User: The target is Loki profilin-2, from Lokiarchaeum sp.

Target sequence: MSEKIEGIIDDLLNVEENADAIAIIGKDGQIVTQTENWNVSNDLEIINELLNEKLALGEKGITSLSIQGIKYMIVENTEERKIGTNITGKGHVLICPIPIGGPGALIAYVNPRAGPRDLLFNVQEYAKKLINLI

Starting minibinder sequence: SEAVEELKVFLETMTNAFAGENTRMRNELTAVADAAVRNGGRDAERDLERFLEILRQHGIDPEQAKENFRETLDELIEAVRQ

Folding the sequences together gives this model.
């Protein structure tokens, strides 16, 4: 089980060079795995709040999150994807709920030189591979 | 000034976050950002609306980002005006 998930993460990192770190959040809101260069464990509360909020049409919801001390302004927040950007150029986070609407997720750190929307296709495709494994 | 540079960095960061490798959108957003920096934020509401309209024209719904963008922009422009 965990070996298959690690293989999917490794494949994603190989095909998406602008994703520098990955964390997988399971259905129970706990970390399934995370890459060695990233630790989201101290930020799980805000991550779970973001994954589990239900927004009426036009509601903005949670407006920012911090991961390892870097603050990201939320710039997109839908059931299919959530995107945060650090306003001083320290990178982005792309959150792909698993399934759509959560409660699990694939979370990617996106390097500052890239636009996170360019990664959506690959990240969402690999998140689909995880749906029955988490 | 330092405040003007912070405004510039913010607008460049937002341009990159939304446009990425989409060169047409990047050029359009950069033009608005450059104009906003040149006017020192004196037309902040107009500049924000131009930025958001470009996002809409490229199929990006700006509603979630709108209030966050406005709050950050207002803070930076207040610093420029001091």

All structures and binding effects discussed here are computed predictions, not measurements.

What happens with V9->T in the binder's first helix and Q64->H in its fourth?

Advisor: Predicted affinity decreases, so the starting design remains the current lead. Binder V9 rests against target T88, whereas threonine only grazes it. H64 keeps the glutamine's hydrogen bond to the target's K60 backbone and touches more surface, but binder N68 loses its bond to the target's T63 backbone. Such losses may outweigh the gains.

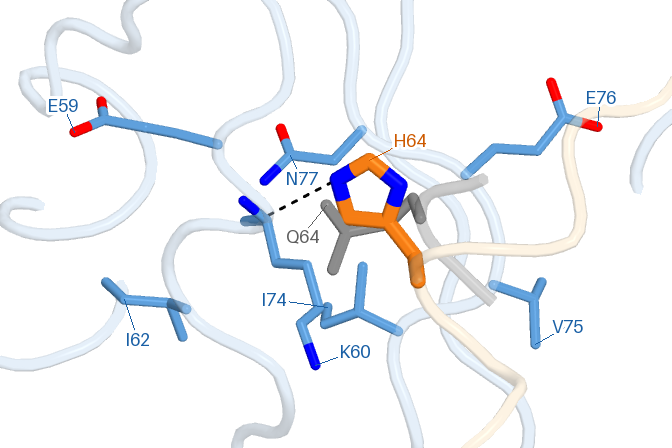
Binder Q64->H near target K60, V75 and N77, with the old side chain gray, the new one orange and target residues blue. In every panel, a dashed line is a polar contact in that particular model; a bond that most other predictions lack is treated as absent in the text.

User: What about V9->T with T13->S, also in the first helix, and E21->S in the following loop?

Advisor: Predicted affinity increases, and all three replacements enter the current lead. Binder S13 keeps the threonine's contact with target I87 and adds hydrogen bonds to the backbone of N86 and G89. Binder E21 holds a negative charge beside target D118; serine removes that likely repulsion, retains the backbone hydrogen bond and adds one through its hydroxyl. T9 lies against target T88, as valine does. Both serines plausibly help, though this variant cannot divide the credit.

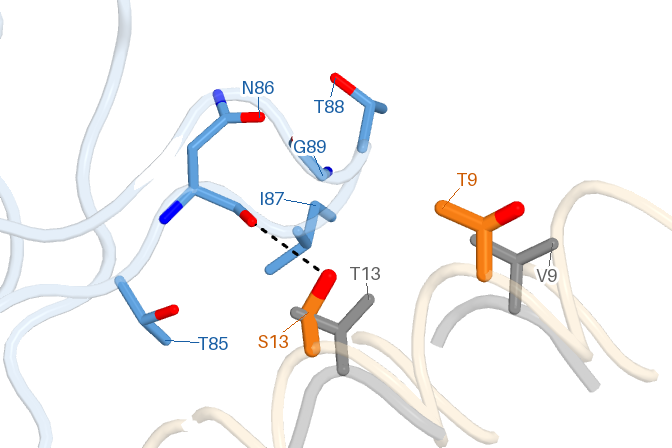
Binder T13->S and V9->T beside target residues T85 through G89.

User: How do N16->F, F18->I and Q64->T fare?

Advisor: They bring a large decrease in predicted affinity. Binder N16 donates a hydrogen bond to the target's P112 backbone, which phenylalanine cannot do; the ring leans on target R113 instead. I18 still meets target V75, while T64 trades the glutamine's bond to the target backbone, at N77 in the current lead, for contact with I74 through E76. The lost bonds may contribute.

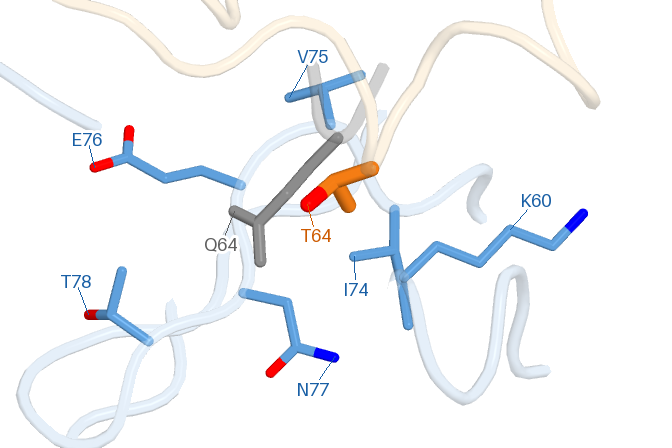
Binder Q64->T with target I74, V75, E76 and N77.

User: And M14->F, N16->A and E67->D?

Advisor: Predicted affinity decreases. Binder F14 adds target T85 to the methionine's contacts with M73 and V75, and D67 forms a salt bridge with target K60, which E67 hardly reaches. However, A16 cannot make the side-chain bond to target P112, a possible reason the additions fall short.

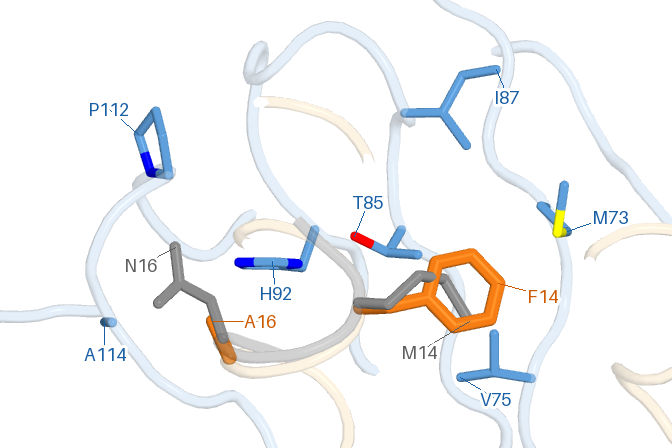
Binder M14->F and N16->A with target M73, V75, T85 and P112.

User: What if N16->A comes with E5->L and R70->K?

Advisor: This variant also decreases predicted affinity. Binder positions 5 and 70 have no lasting contact with the target before or after. Alanine gives up the bond to target P112 and only skims that loop, making it the likeliest cause, although it is not isolated.

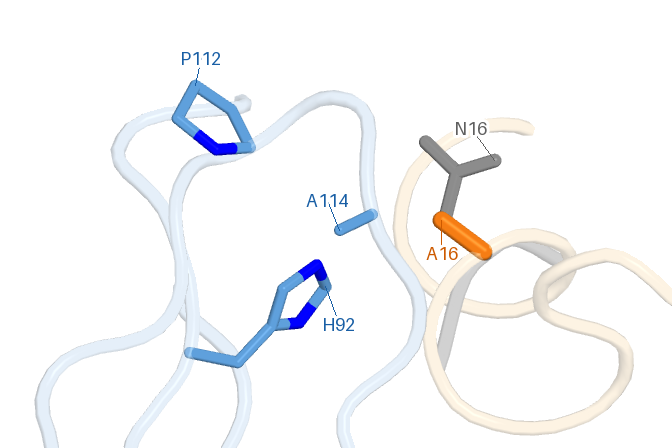
Binder N16->A near target H92, P112 and A114.

User: What does pairing M14->F with Q64->H do?

Advisor: The pair decreases predicted affinity. Binder F14 again reaches target T85, and H64 lies along target I74 through N77 without the glutamine's backbone bond. Binder N68 also loses packing against target T63. Touching more residues does not necessarily mean a better fit.

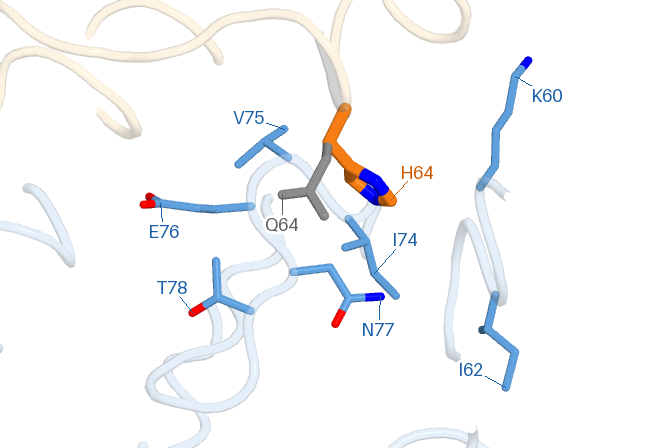
Binder Q64->H alongside target I74, V75, E76 and N77.

User: How about E5->L, N16->A and Q64->H?

Advisor: Predicted affinity is essentially unchanged, and the current lead stays. Binder L5 remains off the interface and A16 loses the bond to target P112, but H64 bonds to the target backbone at K60 as well as N77. Since the similar variant with R70->K in place of Q64->H fares worse, histidine may be offsetting the alanine's cost.

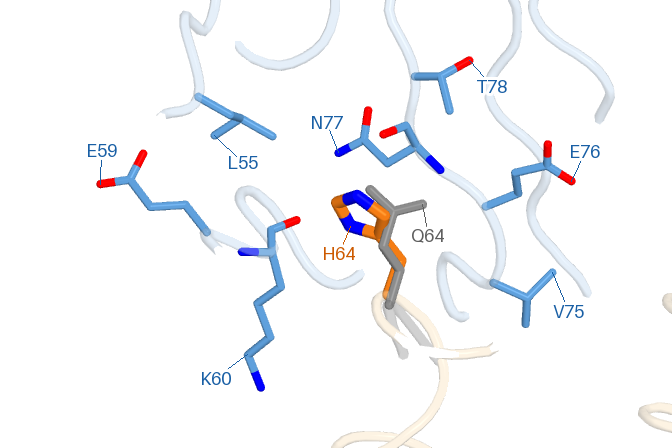
Binder Q64->H with target E59, K60 and N77.

User: What follows from A17->I, S21->E and, in the third helix, L48->R?

Advisor: Predicted affinity decreases sharply. The binder cannot be placed reliably, so its new contacts are unknown. In the current lead, A17 sits against target T85, where isoleucine may be too bulky, and E21 would return a negative charge near target D118.

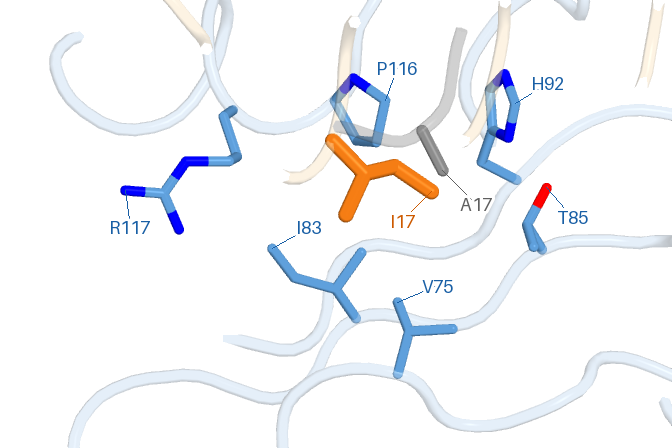
Binder A17->I among target V75, T85, H92 and P116.

User: And F18->A, E67->Q and N68->L?

Advisor: There is a large decrease in predicted affinity, with no dependable bound arrangement. Alanine removes the binder ring that covers target V75, and leucine cannot reproduce N68's hydrogen bond to the target's T63 backbone. Either seems more consequential than altering E67's faint contact with target K60.

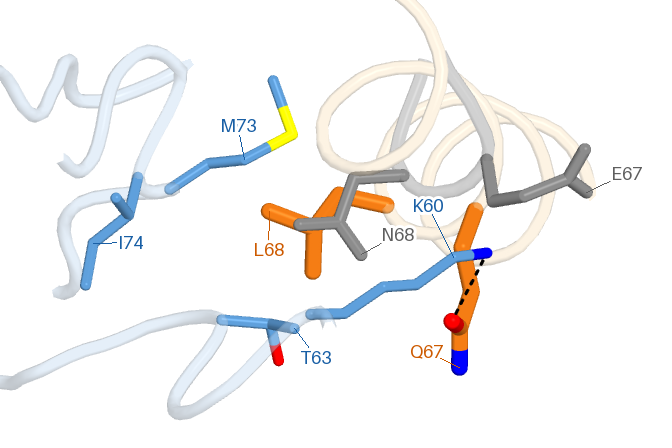
Binder N68->L and E67->Q with target K60, T63 and M73.

User: What happens on reversing two earlier replacements, with S13->T and S21->E?

Advisor: Predicted affinity decreases greatly. Binder T13 touches target T85 but lacks the serine's bonds to the N86 and G89 backbone, perhaps because its extra methyl group prevents a close approach. E21 loses the hydroxyl bond and again sets like charges together at target D118. With T9 unchanged, this supports the serines as a pair, without separating them.

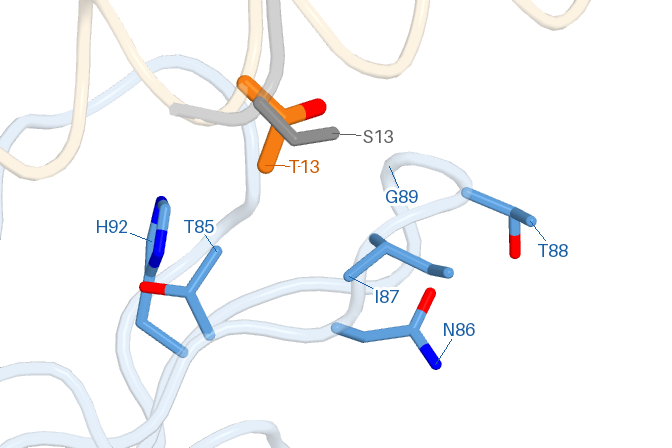
Binder S13->T beside target T85, N86 and G89.

User: What about S13->D with A19->N?

Advisor: A steep decrease in predicted affinity follows, and the binder's placement becomes uncertain. Binder A19 only brushes target D118, so position 13 is the stronger suspect: charged aspartate cannot donate a hydrogen bond to the target backbone as serine can.

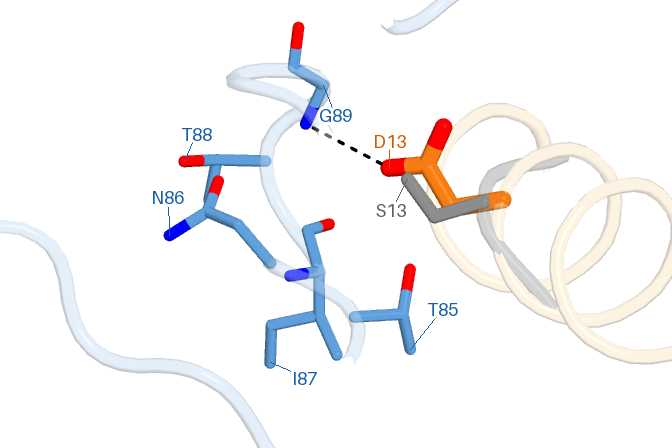
Binder S13->D with target N86, I87 and G89.

User: How does the binder respond to N16->R and A17->I?

Advisor: Its predicted affinity decreases sharply, and no trustworthy complex emerges. Both replacements enlarge side chains that already meet the target, at P112 and T85 respectively. Crowding is plausible, but there are no new contacts to confirm it.

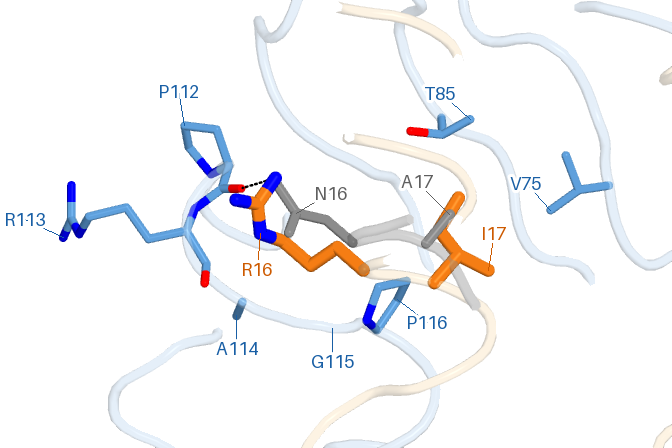
Binder N16->R and A17->I near target T85, P112 and R113.

User: And smaller side chains, with N16->S and Q64->N?

Advisor: Predicted affinity decreases. Both binder residues remain polar, yet their bonds to the target backbone at P112 and N77 give way to glancing contacts. The shorter side chains probably lack the reach.

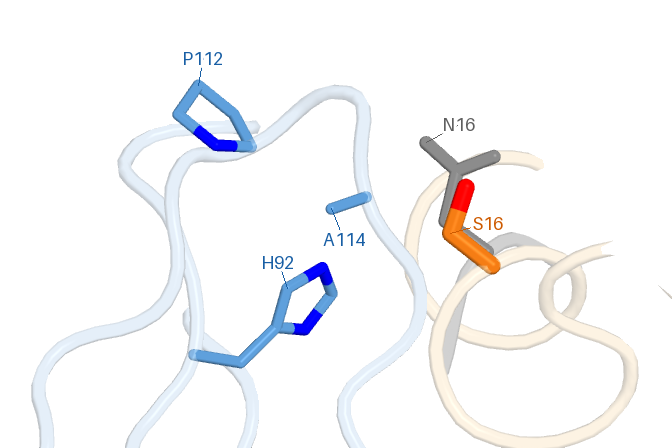
Binder N16->S near target H92, P112 and A114.

User: What do T9->E, S21->E and the loop replacement R42->E produce?

Advisor: They produce a large decrease in predicted affinity. Binder E9 loosens the contact with target T88, and E21 again puts an acid beside target D118 in place of the hydroxyl bond. Position 42 stays clear of the target. Repulsion at D118 would fit every variant that restores E21, though none restores it alone.

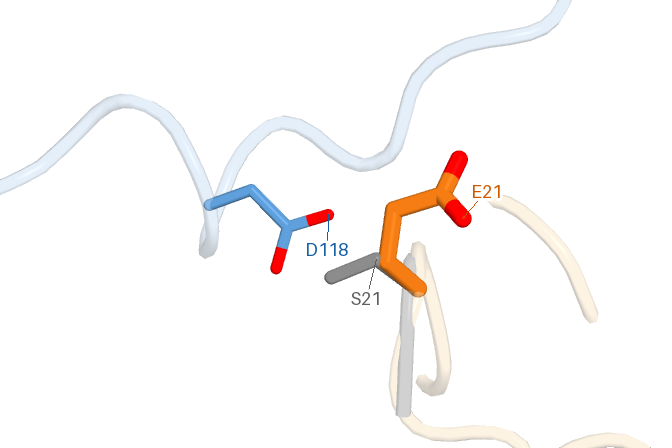
Binder S21->E beside target D118.

User: What about S13->N and S21->N?

Advisor: Predicted affinity decreases markedly. Binder N13 bonds to the target backbone at N86 and I87 rather than N86 and G89. N21 keeps the backbone bond to target D118 but not the side-chain one, and binder N16 loses its bond to target P112. Being neutral and polar appears insufficient, so serine's small size may matter.

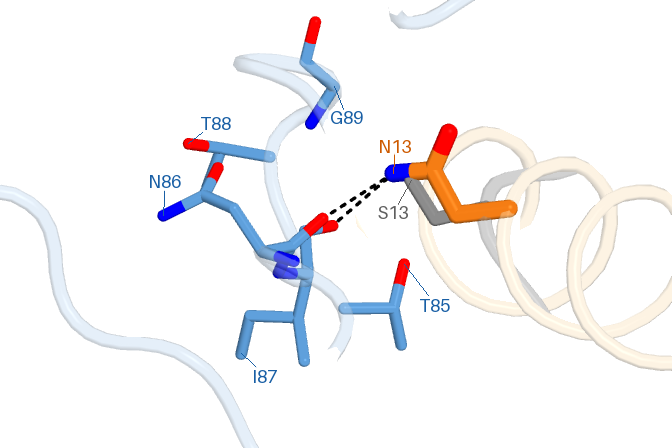
Binder S13->N with target N86, I87 and G89.

User: How do L55->V in the third helix and Q64->H and E71->K in the fourth fare?

Advisor: Predicted affinity increases, making this variant the current lead. Binder H64 nestles against target K60 and N77 without the glutamine's hydrogen bond, while positions 55 and 71 make no persistent target contact in either form. The contacts do not explain the gain, and histidine's mixed results elsewhere argue against crediting it alone.

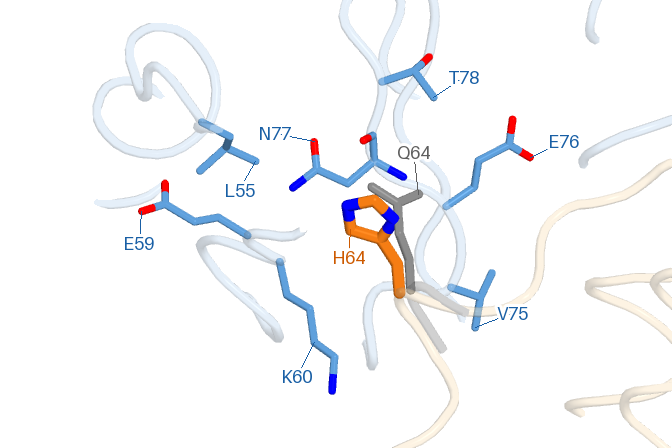
Binder Q64->H with target K60, V75 and N77.

User: From there, what do F10->D, A65->F and E67->D do?

Advisor: They decrease predicted affinity greatly. Binder D10 touches target T88, abandoning the phenylalanine's hydrophobic contact with I87. F65 spreads from target V75 onto M73, while binder M14 loses M73 and S13 loses its bond to target N86. D67 gains a salt bridge with target K60, but the lost ring or the added bulk apparently outweighs it.

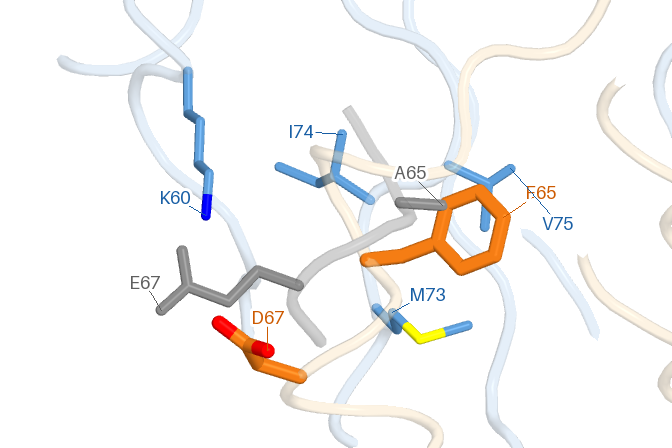
Binder A65->F and E67->D with target K60, M73 and V75.

User: And E67->D with T15->I in the first helix?

Advisor: Predicted affinity increases, and both replacements join the current lead. Binder D67 pairs with the positive charge of target K60, where E67 has no stable contact. Position 15 stays off the interface, so the salt bridge is the likelier explanation, though isoleucine could act indirectly. The same bridge does not rescue the other D67 variants, which lose bonds elsewhere.

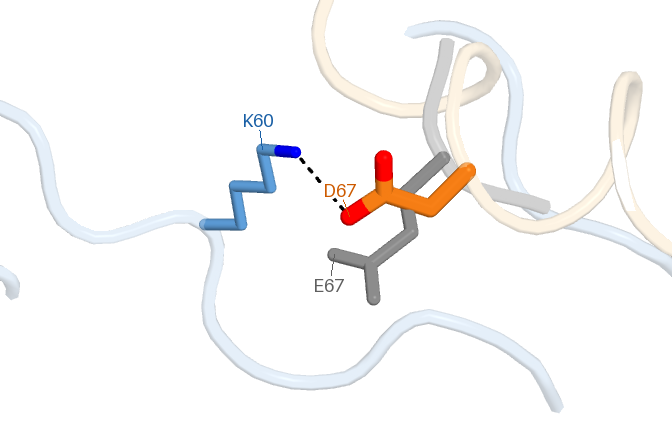
Binder E67->D beside target K60.

User: Which design is best overall, and what does this target want from a binder?

Advisor: The current lead is best, with a confidently modelled interface and a large increase in predicted affinity over the start. It carries V9->T, T13->S, T15->I, E21->S, L55->V, Q64->H, E67->D and E71->K.

Final sequence: SEAVEELKTFLESMINAFAGSNTRMRNELTAVADAAVRNGGRDAERDLERFLEIVRQHGIDPEHAKDNFRKTLDELIEAVRQ

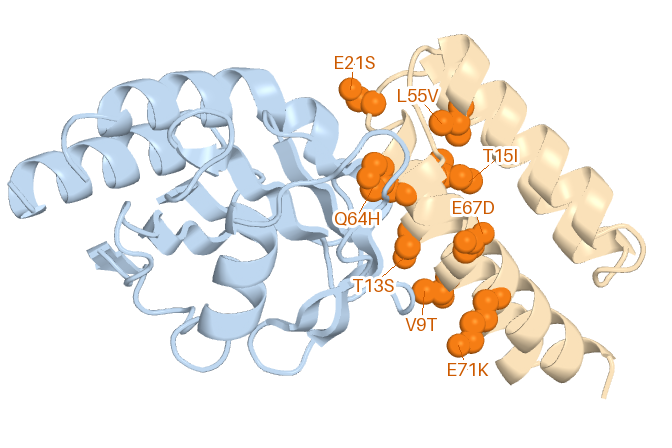
The final complex, with the target pale blue, the binder pale orange and side chains that differ from the start as orange spheres.

Because the replacements come in groups, preferences at single positions are inferences. The predictions favor small hydroxyl side chains at binder positions 13 and 21, bonding to the target's N86 backbone and to D118. They also favor binder N16 and N68, whose amides reach the target backbone at P112 and T63. Near target K60, they support aspartate at position 67 and, depending on the accompanying replacements, histidine or glutamine at 64.

The favored designs keep their nonpolar contacts: binder F10 against target I87, M14 against M73, A17 against T85, and F18 and A65 against V75. Binder T9 and I60 add packing with target T88 and R117.

The predictions disfavor acids at binder positions 9, 10, 13 and especially 21, extra bulk at 13, 14, 17 or 65, loss of the rings at 10 and 18, and side chains at 16, 64 or 68 that are too short or too nonpolar to bond with the target backbone.